# Reading a nanobody's interface with FAM72A

We begin with a nanobody that lays its CDR3 loop across several strands of human FAM72A, with CDR2 resting alongside. Every structure and every effect on binding you will meet here is computed by a predictive model, not measured.

Here is the target: MSTNICSFKDRCVSILCCKFCKQVLSSRGMKAVLLADTEIDLFSTDIPPTNAVDFTGRCYFTKICKCKLKDIACLKCGNIVGYHVIVPCSSCLLSCNNGHFWMFHSQAVYDINRLDSTGVNVLLWGNLPEIEESTDEDVLNISAEECIR

And here is the starting binder: EVQLLESGGGLVQPGGSLRLSCAASGFTFGNYAMSWVRQAPGKGPEWVSGISAFTGRAYYARSVEGRFTISRDNSKNTLYLQMNSLRAEDTAVYYCAKDVGTHPGADEEDLDHRGQGTLVTVSS

In silico complex, binder last:
């Protein structure tokens, strides 16, 4: 039985850095594998790293699975470091995956484990605040309180 | 300026083999996926094979899978296509092409540039 119900809460949180210029690209990295070929390691993140990367080139659909992608480059040095999955194909959506749409090539970035607030333990994804599709869930929570009043 | 120069085409009998090469210059070769596209006389272009940047993962059209092998040497800025068990229907001009991104694109318009091509003729 193949389901999309899986847990990544025990995965380490990484700081991702450009291999070419050492620029911090994301503080919310997760080591992952390519769904199309699980022998290929990469890193992913949930929050758009738009303060450290920008899009490069045009959008295109992948040959293998018809996902719509756009490559991203490091803002400091201009090297291509990964890609954004703009539209995942149905096959990728149905697979067990971490729900991240920002990918970094392991050949272009390196990782450093983040420590928790104690400074002793490695920070895990289960210990991060949950990211809803709307960070304005705080606004929706305010609206719920407003409805009570 | 992007330049792509194919070589290695020629006349070969059915069941034979050829190895195509493509010398690339004018861009950072290792940052882009590369593809082979062929065009038979009187037909439109047909994507044959592609190879991703960074990982080097190879992809093939069904018509050539198991017979052709794509590879790249980033230190020499060179793309290769090993063609085995050639058939008459493989007769075409073969073009080396640079993809837009780091993965081979699905459509021909996702190819930035292509070379002048090299003719492969499979005939007895």
């Amino acid at each position: 039985m193949s389901t999309n119900i899986c847990s990544f809460k025990d995965r380490c949180v990484s700081i991702l850095c450009c291999k070419f210029c050492k620029q911090v690209l994301s503080s919310r990295g997760m080591k992952a594998v390519l769904l199309a070929d699980t022998e290929i390691d990469l890193f992913s993140t949930d929050i758009p790293p738009t303060n450290a990367v920008d899009f490069t080139g045009r959008c295109y659909f992948t040959k293998i699975c018809k996902c719509k992608l756009k490559d991203i480059a490091c803002l400091k040095c201009g090297n291509i470091v990964g890609y954004h999955v703009i539209v995942p194909c149905s096959s990728c959506l149905l697979s067990c995956n971490n729900g991240h749409f920002w990918m970094f090539h392991s050949q272009a970035v390196y990782d450093i484990n983040r420590l928790d607030s104690t400074g002793v333990n490695v920070l895990l994804w289960g210990n991060l605040p949950e990211i809803e599709e709307s960070t304005d869930e705080d606004v929706l929570n305010i609206s719920a309180e407003e409805c009570i009043r | 300026e992007v330049q792509l120069l194919e070589s290695g085409g020629g006349l070969v009998q059915p069941g034979g083999s050829l190895r195509l090469s493509c010398a690339a210059s004018g861009f950072t070769f290792g940052n882009y996926a590369m593809s082979w596209v062929r065009q038979a006389p009187g037909k439109g272009p047909e994507w044959v094979s592609g190879i991703s940047a960074f990982t080097g993962r190879a992809y093939y059209a069904r018509s050539v899978e198991g017979r052709f092998t794509i590879s790249r040497d980033n230190s020499k800025n060179t793309l290769y296509l090993q063609m085995n068990s050639l058939r008459a229907e493989d007769t075409a001009v073969y073009y080396c092409a640079k993809d837009v991104g780091t993965h081979p694109g699905a459509d021909e318009e996702d190819l930035d540039h292509r070379g002048q091509g090299t003719l492969v003729t499979v005939s007895s």

Numbering runs sequentially along each chain, with no antibody scheme. In CDR3, binder T102 and H103 sit against target Y60, L69, D71 and Y83, while binder P104 and A106 hydrogen-bond, backbone to backbone, with target K63 and F61. CDR2 covers target D37, I40, I64, H105 and Q107.

## 1. T102→I and D110→E

Our first variant makes two CDR3 edits, T102→I and D110→E, and scores far below the start. Binder T102 normally hydrogen-bonds to target D71, and binder D110 rests against target Y60. Isoleucine lacks threonine's hydroxyl, which may matter, but the variant cannot be placed reliably and we cannot separate the edits.

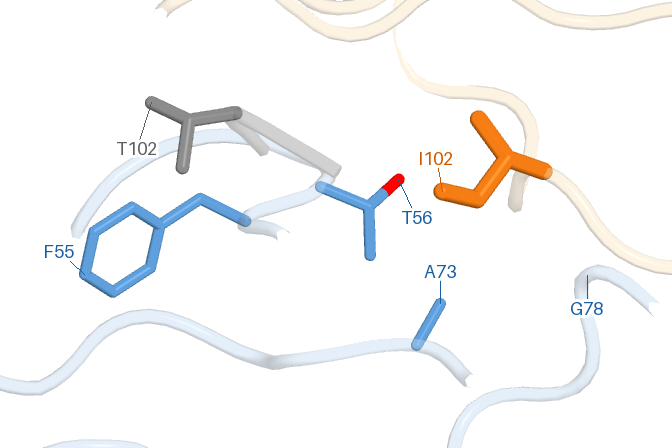
T102→I, with the old binder overlaid on the new pose, shows the old side chain in gray, the new in orange, and target F55, T56, A73 and G78 in blue. These views use one predicted model apiece and draw its polar contacts as dashes; the text goes by what most predictions agree on, which may be fewer bonds.

## 2. V100→W and D112→Y

Putting two aromatics into CDR3, V100→W and D112→Y, is predicted to diminish binding sharply. Both original residues meet target R58, the valine by packing and the aspartate through a salt bridge. Added bulk or lost charge could be responsible; there is no trustworthy pose to tell us which.

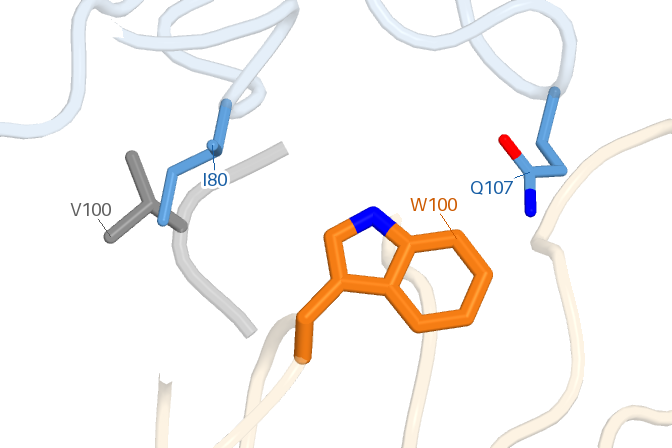
V100→W is overlaid near target I80 and Q107.

## 3. G105→M

A single CDR3 edit, G105→M, is predicted to destabilize the complex severely. The glycine only grazes target F61 and K63, but it lies between the two binder residues that pair with their backbones. The new placement is uncertain, though the loop plausibly needs glycine's small size or flexibility.

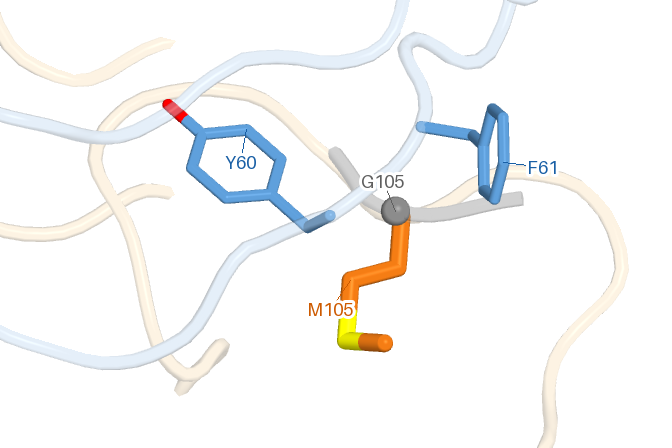
G105→M appears beside target Y60 and F61.

## 4. R57→A and Y59→W

Over in CDR2, R57→A with Y59→W scores level with the start, which we keep. Alanine gives up the salt bridge to target D37, while tryptophan extends the tyrosine's contact with target I64 to L34 and A36. A loss and a gain may cancel, or neither may matter much.

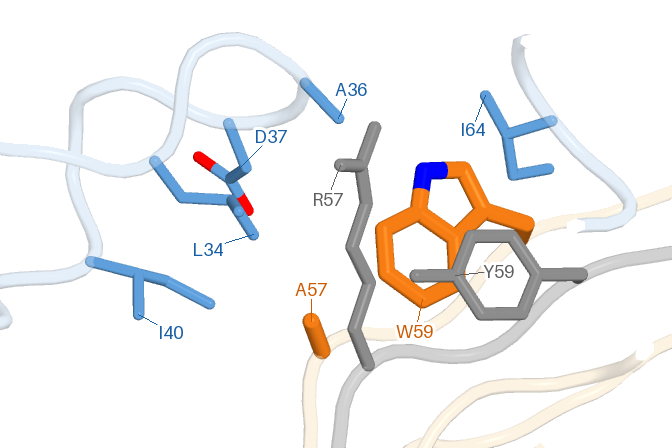
R57→A and Y59→W are shown with target L34, A36, D37, I40 and I64.

## 5. N31→I and D110→W

Pair N31→I in CDR1 with D110→W in CDR3, and the variant probably scores below the start. Isoleucine packs against target I80, which asparagine only brushes, but tryptophan gives up the aspartate's contact with target Y60 and finds no lasting partner. Other contacts shift too, so the cause stays open.

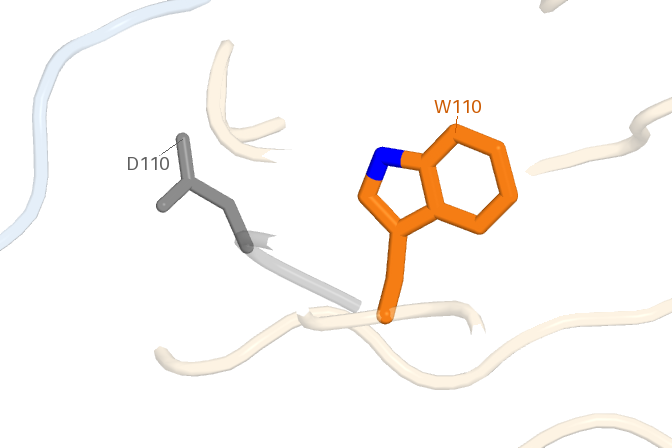
D110→W is overlaid, with no target residue near enough to draw.

## 6. H103→L and D110→Y

The CDR3 edits H103→L and D110→Y are predicted to boost binding, and this becomes the best design so far. Leucine loses histidine's side-chain hydrogen bond to target Y60, keeps the backbone one, and nestles against target T62, L69 and Y83. That largely nonpolar patch may suit leucine better. The new tyrosine makes no consistent contact, and binder R57 gains a salt bridge to target E39. Still, credit belongs to the pair of edits.

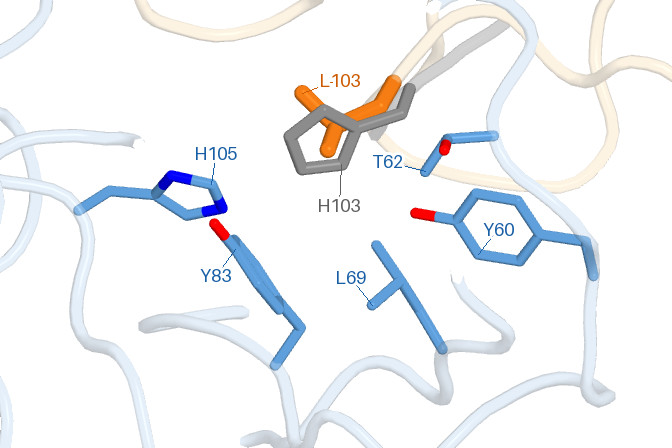
H103→L sits among target Y60, T62, L69 and Y83.

## 7. F54→N and R57→K

Carrying that pair forward, we try F54→N and R57→K in CDR2, and they score below the best design so far. Lysine preserves the salt bridges to target D37 and E39. Asparagine adds a hydrogen bond to target H105 but loses the ring's contacts with target I80 and A108, making lost nonpolar packing the likelier explanation.

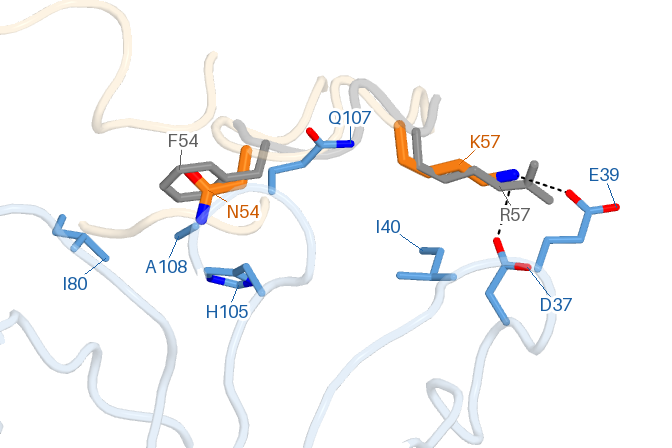
F54→N and R57→K appear with target D37, E39, I80, H105, Q107 and A108.

## 8. R57→N

On its own, R57→N leaves predicted binding about unchanged, so arginine stays. Asparagine replaces two salt bridges with a hydrogen bond to target D37 and still touches target I40. This CDR2 charge seems dispensable, although a salt bridge gained between binder D112 and target R58 may compensate.

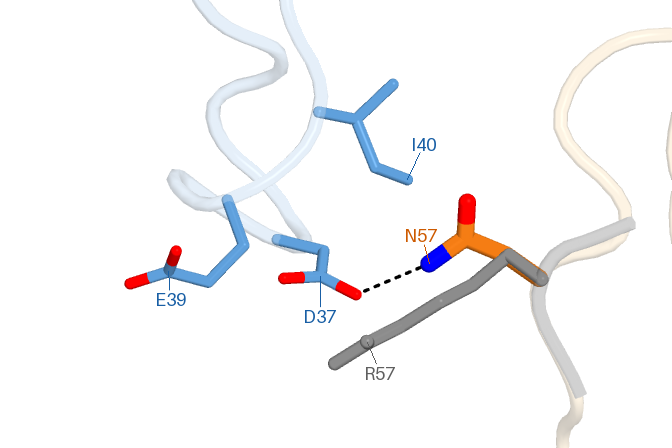
R57→N is shown with target D37, E39 and I40.

## 9. R57→N and V100→N

Now combine R57→N with V100→N in CDR3: the variant scores far below the best design so far. We just saw the first edit tolerated alone, which points to the second. No dependable pose emerges, but valine lies against target R58 and Y60, where a polar amide may be a poor substitute.

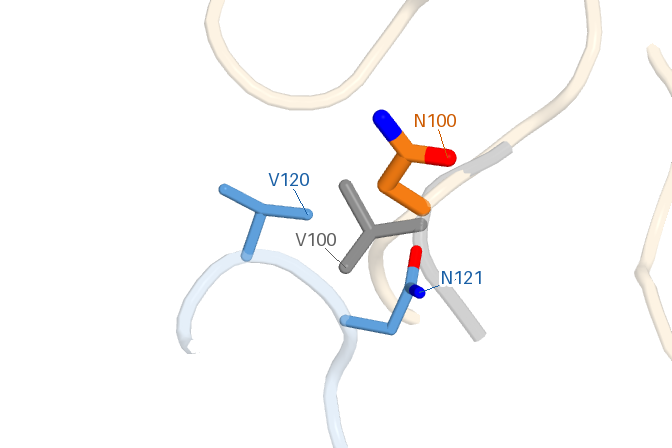
V100→N is overlaid near target V120 and N121.

## 10. L103→M

With L103→M in CDR3, the prediction hardly moves, and we keep leucine. Methionine holds the backbone hydrogen bond to target Y60 and packs against target Y60 and L69, instead of T62, L69 and Y83. The patch appears to accept either nonpolar shape.

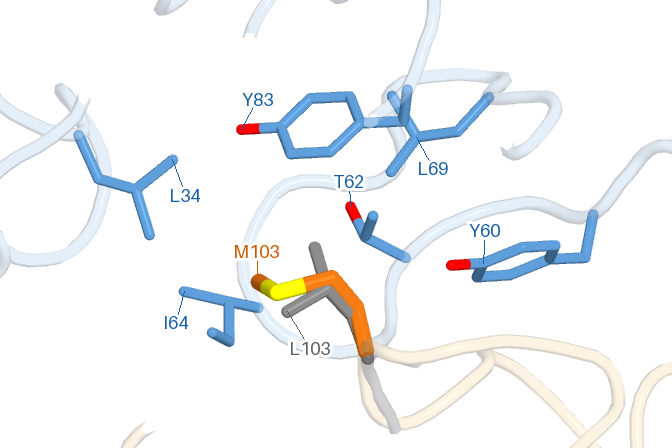
L103→M sits among target Y60, T62, L69 and Y83.

## 11. V100→M and G105→I

Two larger CDR3 side chains, from V100→M and G105→I, are predicted to destabilize the complex greatly. We cannot trust the new placement, so we cannot tell whether the packing against target R58 and Y60 survives. Both variants replacing binder G105 fare badly, consistent with a need for glycine, though the methionine may contribute here.

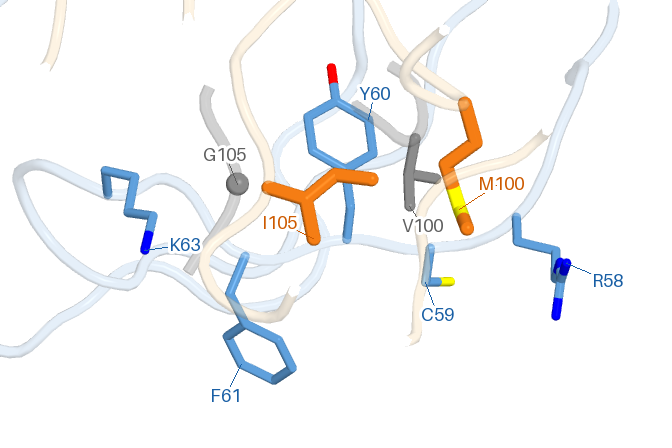
V100→M and G105→I appear with target R58, Y60, F61 and K63.

## 12. Y59→W and T102→Y

Y59→W in CDR2 together with T102→Y in CDR3 is predicted to diminish binding drastically, and leaves no reliable pose. The tryptophan is tolerated in variant 4, so suspicion falls on the tyrosine. Threonine here hydrogen-bonds to target D71 and H105, and a large ring probably cannot put its hydroxyl in the same place.

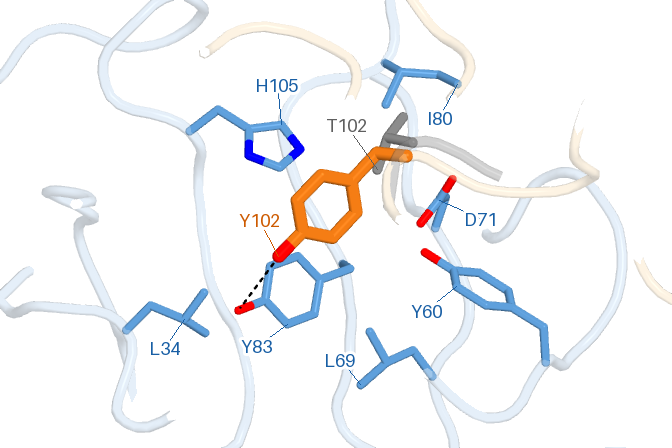
T102→Y is shown with target Y60, D71, I80, Y83 and H105.

## 13. N31→Q and T55→S

N31→Q in CDR1 and T55→S in CDR2 score far above the best design so far, and we carry both forward. Asparagine merely rests against target I80; glutamine, one methylene longer, also hydrogen-bonds to that residue's backbone and to target N79. Serine keeps threonine's contact with target I40, and binder D112 regains its salt bridge to target R58. Glutamine's reach is an attractive explanation, but no variant isolates it.

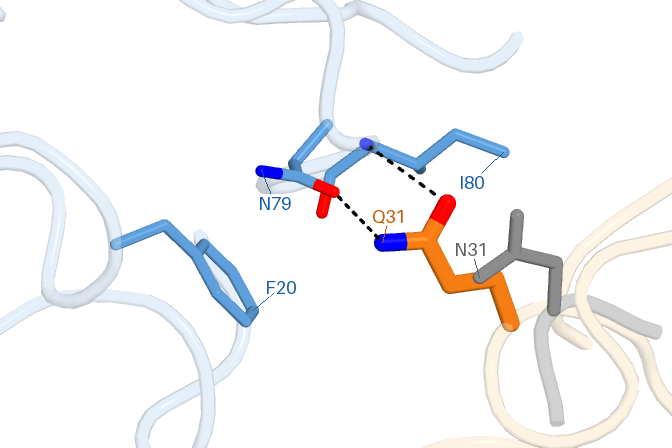
N31→Q appears beside target F20, N79 and I80.

## 14. L111→F

L111→F in CDR3 is predicted to stabilize the complex slightly, so we keep it. Leucine has no lasting target contact, and phenylalanine only skims target R58. Its neighbour, binder Y110, now leans on target F61, so the small benefit may be indirect.

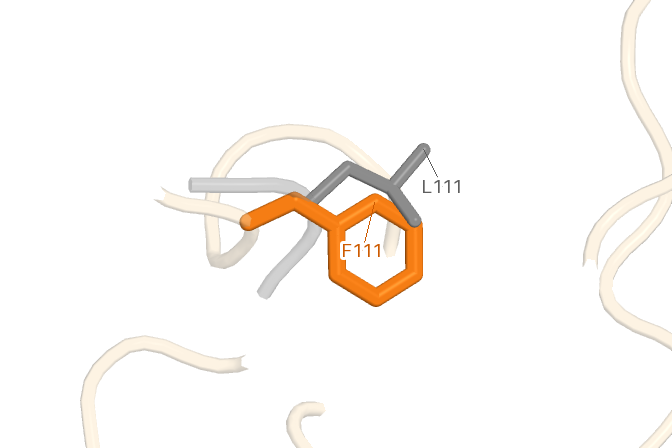
L111→F is shown with no target residue close enough to include.

## 15. T102→S and Y110→D

The CDR3 pair T102→S and Y110→D scores on a par with the best design so far and is not adopted. Serine keeps the hydrogen bonds to target D71 and H105, supporting the idea that a small hydroxyl side chain suits this site. Aspartate, like tyrosine, touches target Y60 and F61, and it adds a hydrogen bond to the latter's backbone.

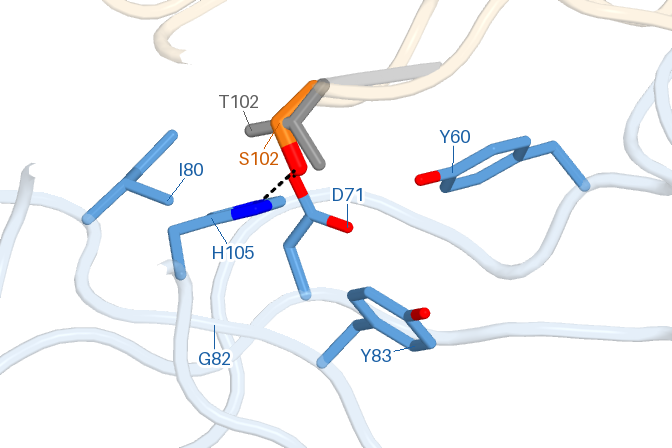
T102→S sits among target Y60, D71, I80 and H105.

## What FAM72A asks of a binder

The best design overall is variant 14, which scores far above the start and carries N31→Q, T55→S, H103→L, D110→Y and L111→F.

Here is its sequence: EVQLLESGGGLVQPGGSLRLSCAASGFTFGQYAMSWVRQAPGKGPEWVSGISAFSGRAYYARSVEGRFTISRDNSKNTLYLQMNSLRAEDTAVYYCAKDVGTLPGADEEYFDHRGQGTLVTVSS

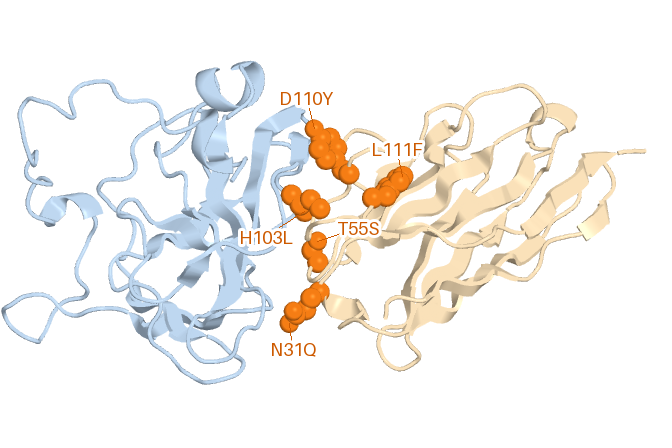
The whole final complex shows the target in pale blue, the binder in pale orange, and side chains that differ from the start as orange spheres.

So what do the predictions favor? At the centre, they favor a CDR3 whose P104 and A106 pair with the target backbone at K63 and F61. That loop does best with valine at 100, a small hydroxyl at 102 for target D71 and H105, leucine or methionine at 103 against target L69, and glycine at 105.

Around it, judging from paired edits, they favor glutamine at binder position 31, reaching target N79 and I80, and phenylalanine at binder position 54. Binder positions 57, 59 and 110 look more forgiving, though tryptophan at 110 is doubtful. Above all, the predictions steer us away from bulkier or polar residues at binder position 100, larger ones at 102, and bulky replacements for the glycine at 105.